# Design review: a minibinder against a bovid galectin

The starting design is a 94-residue minibinder that lays helix 2 and strand 4 against the β-strands of a galectin from Bovidae. All structures here are predicted, and the binding outcomes are computed from their interfaces, not measured.

Target: MGIIKSPPRARPVPFTGMIEGGLQDGHKITVMGRVLSTGESRFSVNFQMDHTDHEIAFHFNPRFEEGRYVVCNTKQLGKWGPEERKMQMPFQKGSLFEICFEVESSAFKVMVNKNIFLYYVHRVPFYQLNAISVKGGVHLSYISFQI

Starting design: MKFEVEADLVPIEGKEDIASMKEVMASMGFKIKLKSEDDDDDDDDAELDVELTIDADDDDDLREILREYLEHFDENGVEVDFNKIEEEDDDDDQ

Backbone model:
Amino acid sequence: MGIIKSPPRARPVPFTGMIEGGLQDGHKITVMGRVLSTGESRFSVNFQMDHTDHEIAFHFNPRFEEGRYVVCNTKQLGKWGPEERKMQMPFQKGSLFEICFEVESSAFKVMVNKNIFLYYVHRVPFYQLNAISVKGGVHLSYISFQI
Amino acid sequence: MKFEVEADLVPIEGKEDIASMKEVMASMGFKIKLKSEDDDDDDDDAELDVELTIDADDDDDLREILREYLEHFDENGVEVDFNKIEEEDDDDDQ
């Protein structure tokens, strides 16, 4: 079995890429880019069903306005659940970043710039999540999927 | 293994001069193959479309090399989009 070696084209944002075969336990998804210095004061990375914004299993949403924190949530049937907020901002406007999302059986493990940042316990099954989207105030340089 | 990587290079902070970006690439010691450039009268539109040949042990090694390149370009005011990565076909016997 060959390794998938060509990542989806990372431009433009908003970006949606398909995860062939759906998300699996042990998958690692790497996103590299830069937070824009101006413009939108939020960005998000979303693990979802297809291109629809009605079913988002994991919404990872750094927010720079009013404070600096990261919101995680799940959207089911077009409705957001309760927010989980981390009052720590590992991203900096104008700066490069690397996010690694690792799918574990109980949670998404999120590493930012090679440091563990948070875990998001699965609220919905992940095996049917077949898309990742990136939206908001970032430039994407690289995105990869490791089986 | 050898990988062919296509990338777009664009100045980050108003370093709009294609020649300046080429100097940054040369200082990095890359073997760069220029595919196209767009340098019209709008200084903010400067862009180089390039191809890089990268020798890496595996996909993890390739990712670390790309990360190092991204960091170096950033330190020199160049934004990078790695938009295509292919493993090179190495069956040329001549």

On the binder's helix, Arg63, Leu66, Arg67 and Leu70 cover target Thr30, Met32, Leu96 and Tyr142, while Glu64 and Arg67 form salt bridges with target Lys114 and Glu98, respectively. On its strand, Val80 and Phe82 hydrogen-bond through their backbones to target Ser141. Binder Asp74 and Glu79 both pair with target Arg34.

Each round mutates the parent, the best binder so far.

## Round 1: Phe82 to Thr

The binder carrying threonine in place of Phe82 is predicted to bind far worse than the parent. Phe82 rests against target Tyr142 beside a backbone pairing with target Ser141. The variant has no reliable pose, suggesting that threonine is too small to support this arrangement.

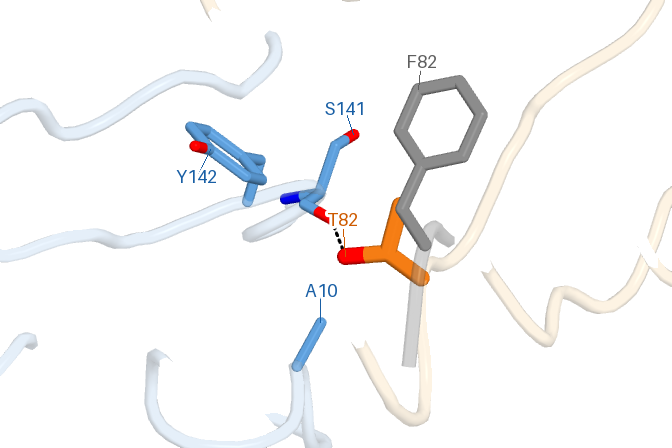
Threonine (orange) in place of Phe82 (gray), with target Ala10, Ser141 and Tyr142 (blue). In every panel, a dashed line is a polar contact in that particular model; the discussion ignores those that don't recur across predictions.

## Round 2: Asp59 to Glu, Phe82 to Asn

The predicted effect of glutamate in place of Asp59 and asparagine in place of Phe82 is strongly negative. Asp59 only grazes target Ile3, so losing the ring against target Tyr142 is the likelier reason the variant cannot be placed confidently.

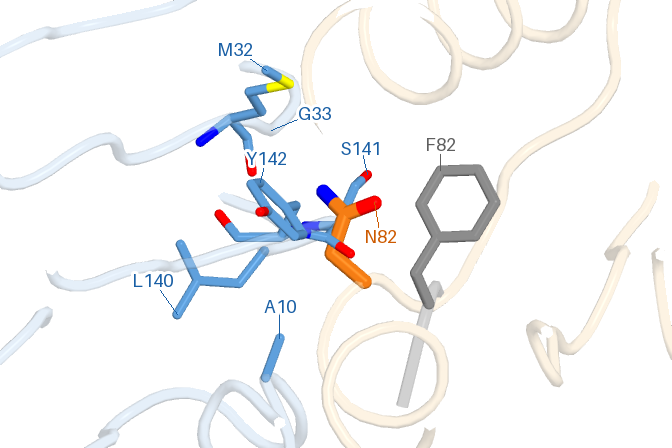
Asparagine in place of Phe82, overlaid on the parent's pose near target Ser141 and Tyr142.

## Round 3: Glu71 to Pro, Glu87 to Gln

Modelling suggests that proline in place of Glu71, with glutamine in place of Glu87, leaves affinity much lower. Glu71 brushes target Leu96 and Glu87 has no lasting contact, yet the pose becomes uncertain. Proline plausibly distorts helix 2, since it lacks the amide hydrogen that helical bonding needs.

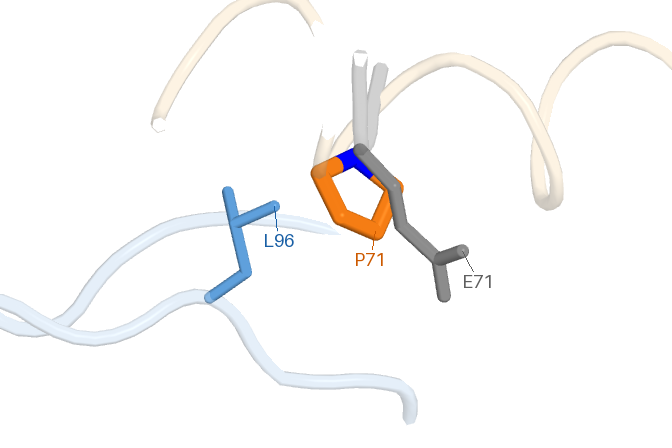
Proline in place of Glu71, overlaid on the parent's pose beside target Leu96.

## Round 4: Asp38 to Lys, Phe82 to Tyr

Lysine in place of Asp38, with tyrosine in place of Phe82, appears to improve predicted binding. Tyr82 keeps the contacts with target Ser141 and Tyr142 and adds a backbone hydrogen bond to target Arg11. Loop position 38 has no stable contact before or after, so tyrosine is the likelier contributor, though neither mutation is isolated. Both carry forward.

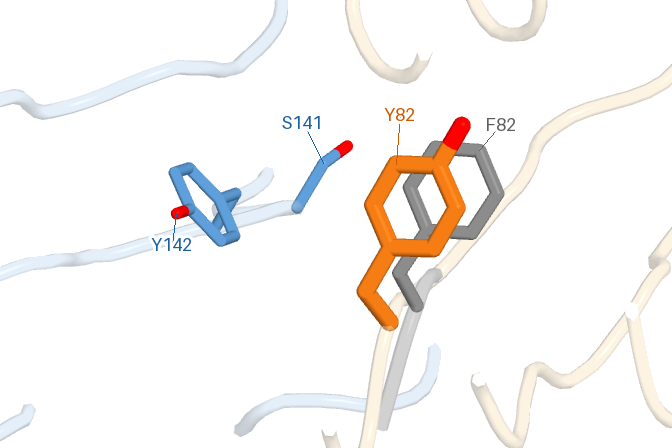
Tyrosine in place of Phe82, with target Ser141 and Tyr142.

## Round 5: Val10 to Leu, Glu79 to Asp

With leucine in place of Val10 and aspartate in place of Glu79, modelled binding improves. The shorter acid still pairs with target Arg34 and touches target His139, but loses its hydrogen bond to the latter. Leu10, in strand 1, does not engage the target, while binder Glu47 gains a salt bridge to target Arg9. Credit cannot be divided, and both mutations are kept.

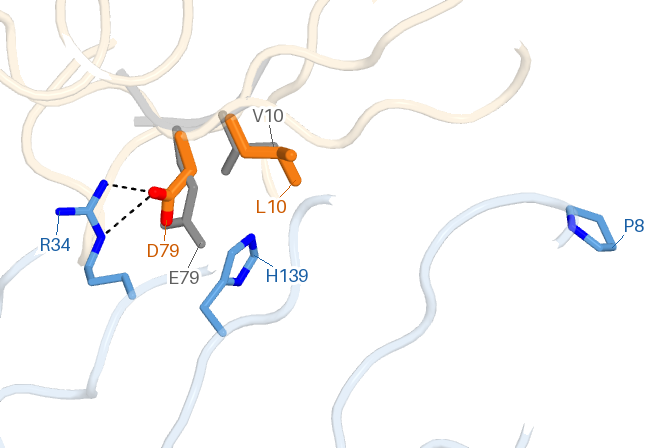
Aspartate in place of Glu79 and leucine in place of Val10, with target Pro8, Arg34 and His139.

## Round 6: Glu64 to Leu, Glu86 to Ile

The binder carrying leucine in place of Glu64 and isoleucine in place of Glu86 matches the parent in predicted binding. Position 64 trades its salt bridge with target Lys114 for a glancing touch, and position 86 stays uninvolved. The bridge seems dispensable, and the parent stands.

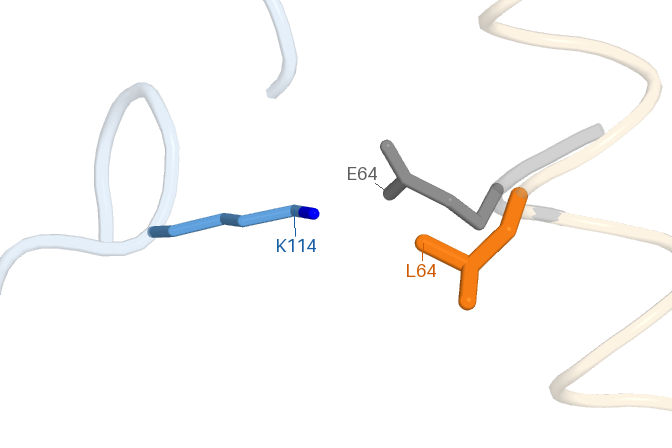
Leucine in place of Glu64, with target Lys114.

## Round 7: Leu70 to Met

The computed effect of methionine in place of Leu70 is sharply negative. Leucine sits against target Met32 and Ser141, whereas the variant finds no dependable pose. Both side chains are hydrophobic, so shape probably matters here.

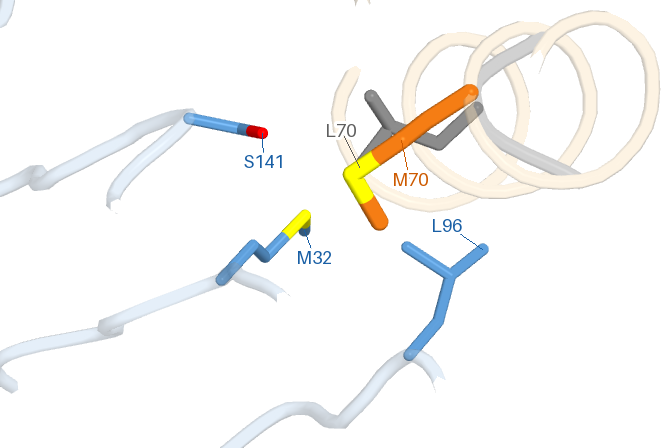
Methionine in place of Leu70, overlaid on the parent's pose with target Met32, Leu96 and Ser141.

## Round 8: Val80 to Phe, Tyr82 to Arg

The model suggests that phenylalanine in place of Val80 and arginine in place of Tyr82 leave affinity far lower. Both original residues hold the strand to target Ser141, and no convincing pose remains. Added bulk at 80, a charge replacing the ring at 82, or both could be responsible.

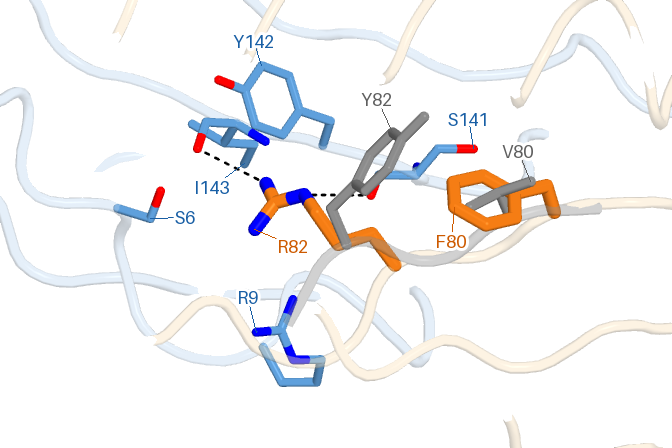
Arginine in place of Tyr82 and phenylalanine in place of Val80, near target Arg9, Ser141 and Tyr142.

## Round 9: Tyr82 to His

Histidine in place of Tyr82 appears to impair predicted binding severely. The parent's fit against target Ser141 and Tyr142 gives way to an uncertain placement. Aromaticity alone seems insufficient, perhaps because histidine is smaller and more polar than phenylalanine or tyrosine.

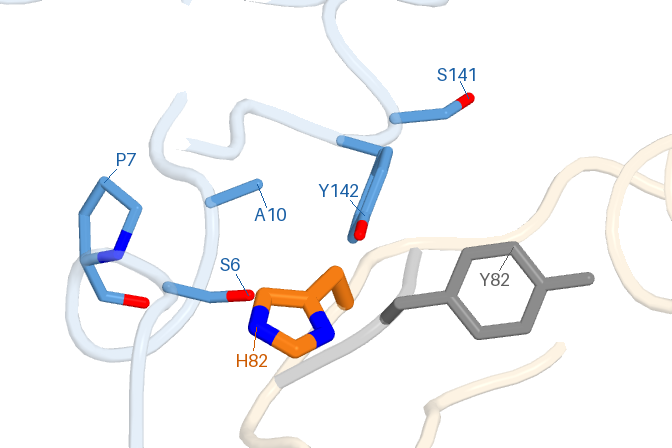
Histidine in place of Tyr82, overlaid on the parent's pose near target Ser141 and Tyr142.

## Round 10: Asp74 to Tyr

When the parent takes tyrosine in place of Asp74, predicted binding holds steady. The salt bridge to target Arg34 goes, but tyrosine lies against target Arg34 and Leu96 and hydrogen-bonds to the backbone of target Gly94. Gains and losses may cancel, and the mutation is not kept.

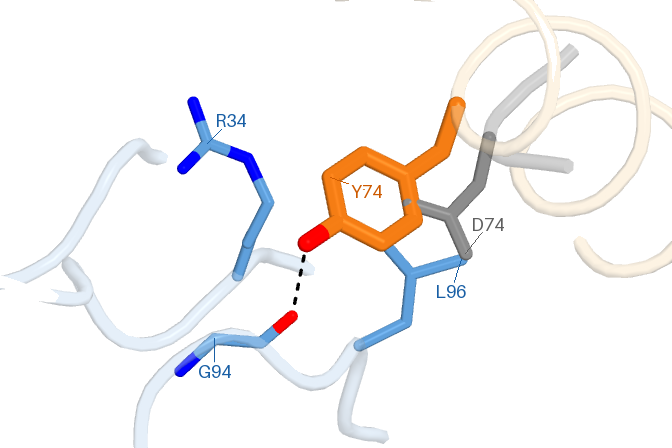
Tyrosine in place of Asp74, with target Arg34, Gly94 and Leu96.

## Round 11: Glu13 to His, Asp74 to Asn

The binder carrying histidine in place of Glu13 and asparagine in place of Asp74 falls far below the parent in predicted binding. Loop residue Glu13 only skims target Ser37, while Asp74 pairs with target Arg34. Asparagine may forfeit that charge without a ring's compensating surface, but with two mutations and no trustworthy pose, the cause is open.

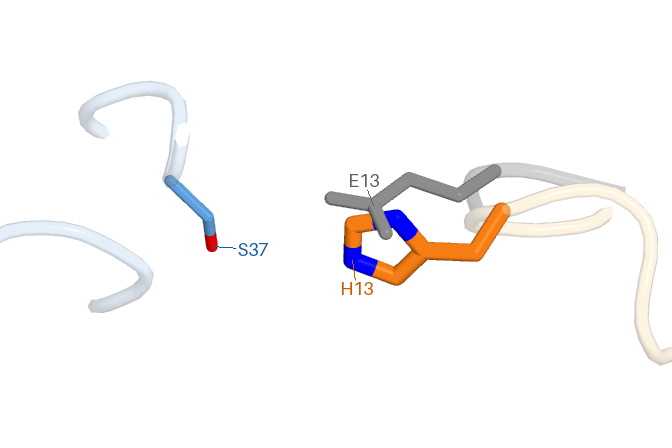
Histidine in place of Glu13, overlaid on the parent's pose beside target Ser37.

## Round 12: Asp74 to His

The predicted effect of histidine in place of Asp74 is positive. Histidine gives up the salt bridge, rests on target Arg34 and Leu96, and hydrogen-bonds to the backbone of target Gly94. The pose shifts: binder Glu71 settles against target Leu96, and binder Glu47 loses its bridge to target Arg9. Tyrosine makes the same local contacts without a gain, so the advantage may lie in how the smaller ring lets the binder sit. This becomes the parent.

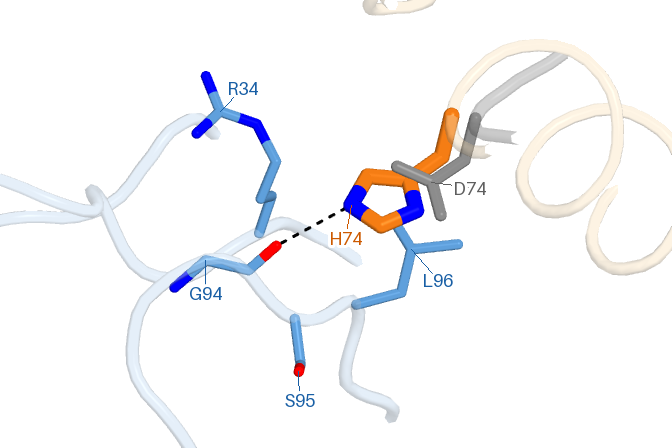
Histidine in place of Asp74, with target Arg34, Gly94, Ser95 and Leu96.

## Round 13: Leu70 to Ile, Glu71 to Gln

Modelling suggests that isoleucine in place of Leu70 and glutamine in place of Glu71 leave affinity much lower. The original pair covers target Met32, Ser141 and Leu96, while the variant has no clear placement. A need for leucine's shape would fit both this and the methionine result, although glutamine may contribute.

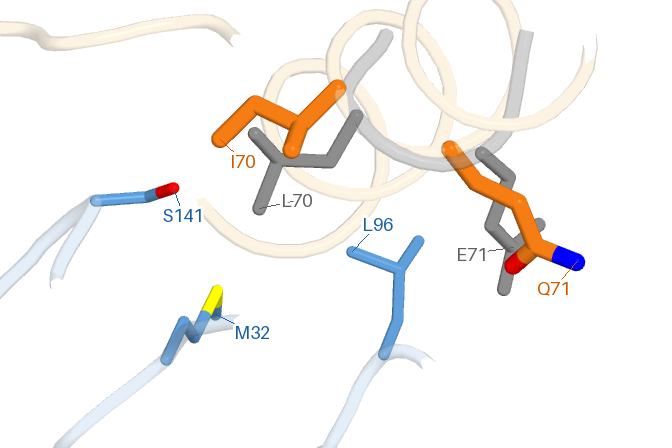
Isoleucine in place of Leu70 and glutamine in place of Glu71, overlaid on the parent's pose with target Met32, Leu96 and Ser141.

## Round 14: Arg63 to Lys, Arg67 to Phe, Glu68 to Ser, Glu88 to Val

Together, lysine in place of Arg63, phenylalanine in place of Arg67, serine in place of Glu68 and valine in place of Glu88 appear to improve predicted binding. Lys63 retains arginine's contacts, including the hydrogen bond to target Gln146, and adds one to target Thr30. Phe67 loses the salt bridge to target Glu98 but spreads across target Met32, Leu96, Phe97 and Glu98, and removes a positive charge near target Lys114. A ring plausibly suits this largely nonpolar patch. Positions 68 and 88 form no persistent contacts. All four carry forward, with individual credit unresolved.

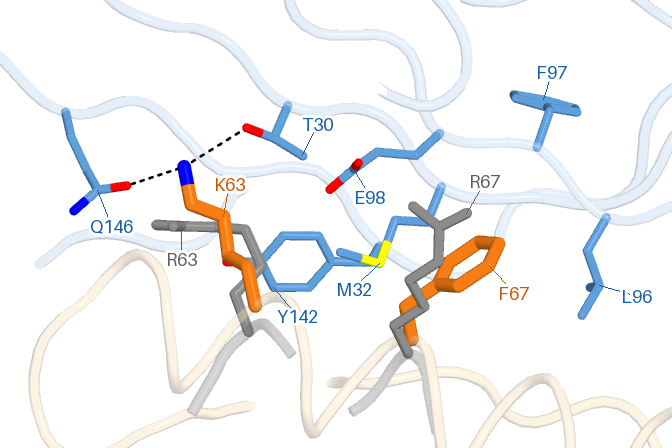
Lysine in place of Arg63 and phenylalanine in place of Arg67, with target Thr30, Met32, Leu96, Glu98 and Gln146.

## Round 15: Asp8 to Leu, Tyr82 to Phe

With leucine in place of Asp8 and phenylalanine in place of Tyr82, computed binding is about unchanged. Leu8 newly reaches target Pro7 and Arg9 from strand 1. Phe82 preserves the contacts with target Ser141 and Tyr142 and makes a backbone hydrogen bond to target Arg11, suggesting that tyrosine's hydroxyl is not essential. Neither mutation is kept.

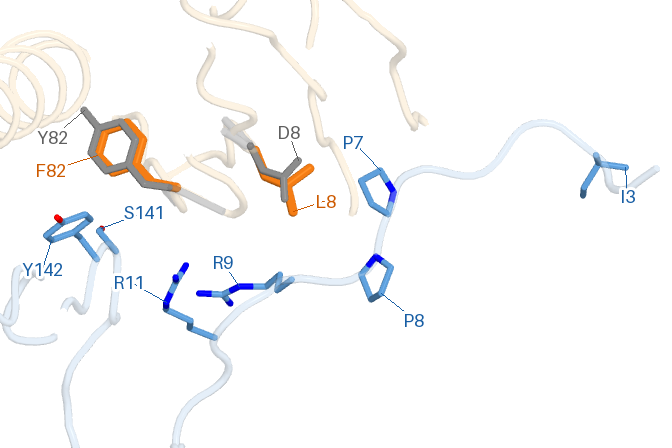
Phenylalanine in place of Tyr82 and leucine in place of Asp8, with target Pro7, Arg9, Arg11 and Tyr142.

## Round 16: Val80 to Tyr

The binder carrying tyrosine in place of Val80 is predicted to bind far worse than the parent. The backbone hydrogen bond to target Ser141 survives, but binder Ile85 loses contact with target Ile3. Bulk may disturb strand 4, though these contacts hardly explain so large a drop.

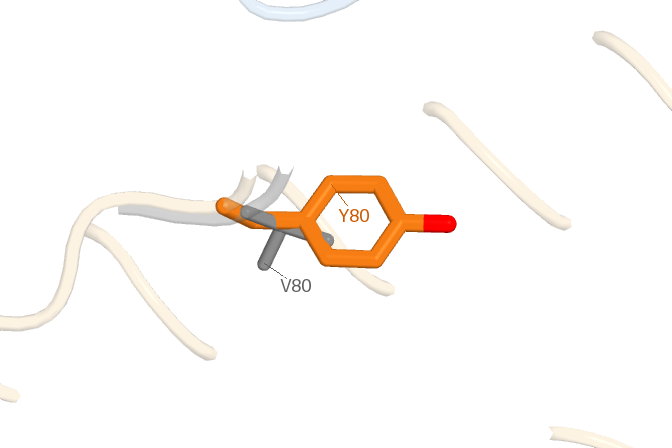
Tyrosine in place of binder Val80, with no target residue close enough to draw.

## Round 17: Asp55 to His, Asp81 to Ala

The modelled effect of histidine in place of Asp55 and alanine in place of Asp81 is neutral. Ala81 still touches target Arg11 but loses the salt bridge to it and the hydrogen bond to target His139. A new backbone bond from binder Val80 to that histidine may compensate. Position 55, in strand 3, has no regular target partner. The parent remains.

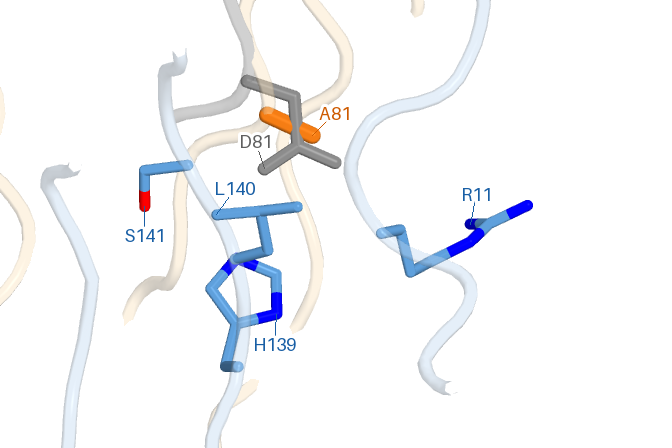
Alanine in place of Asp81, with target Arg11, His139, Leu140 and Ser141.

## Round 18: Val78 to Ile, Asp89 to Gly

The model suggests that isoleucine in place of Val78 and glycine in place of Asp89 leave affinity about where it was. Neither position consistently touches the target before or after, and neither mutation is retained.

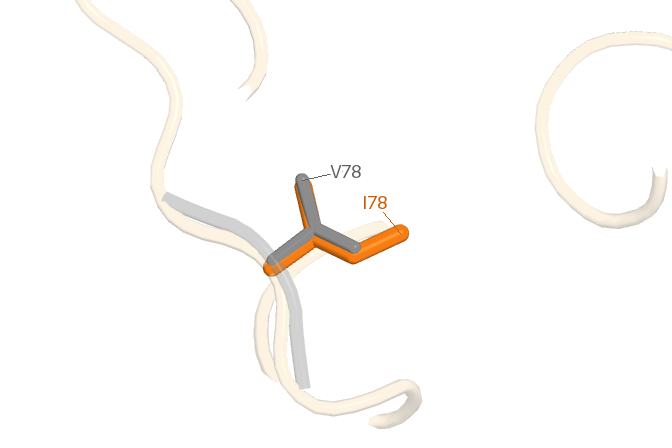
Isoleucine in place of binder Val78, with no target residue close enough to draw.

## The final design and what the target favors

The best design comes from round 14: MKFEVEADLLPIEGKEDIASMKEVMASMGFKIKLKSEKDDDDDDDAELDVELTIDADDDDDLKEILFSYLEHFHENGVDVDYNKIEEVDDDDDQ

It carries Leu10, Lys38, Lys63, Phe67, Ser68, His74, Asp79, Tyr82 and Val88. Its interface is modelled with confidence, and its predicted binding is far better than the starting design's.

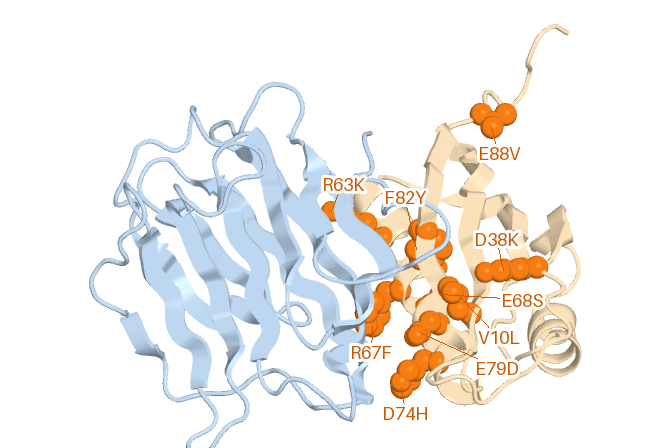
The final complex, with the target pale blue, the binder pale orange and side chains that differ from the start as orange spheres.

The predictions favor a helix covering target Met32 and Leu96, beside a strand paired with target Ser141. On the helix, they favor leucine at 70 and histidine at 74. Lysine at 63 and phenylalanine at 67 also fit well, though their support comes from a combined change. On the strand, they favor tyrosine or phenylalanine at 82 against target Tyr142, compact valine at 80, and an acid at 79 facing target Arg34. The salt bridges from binder positions 64, 67, 74 and 81 appear replaceable.

The predictions argue against threonine or histidine at 82, methionine at 70 and tyrosine at 80. On the weaker evidence of paired mutations, they also disfavor asparagine or arginine at 82, isoleucine at 70, phenylalanine at 80, asparagine at 74 and proline within helix 2.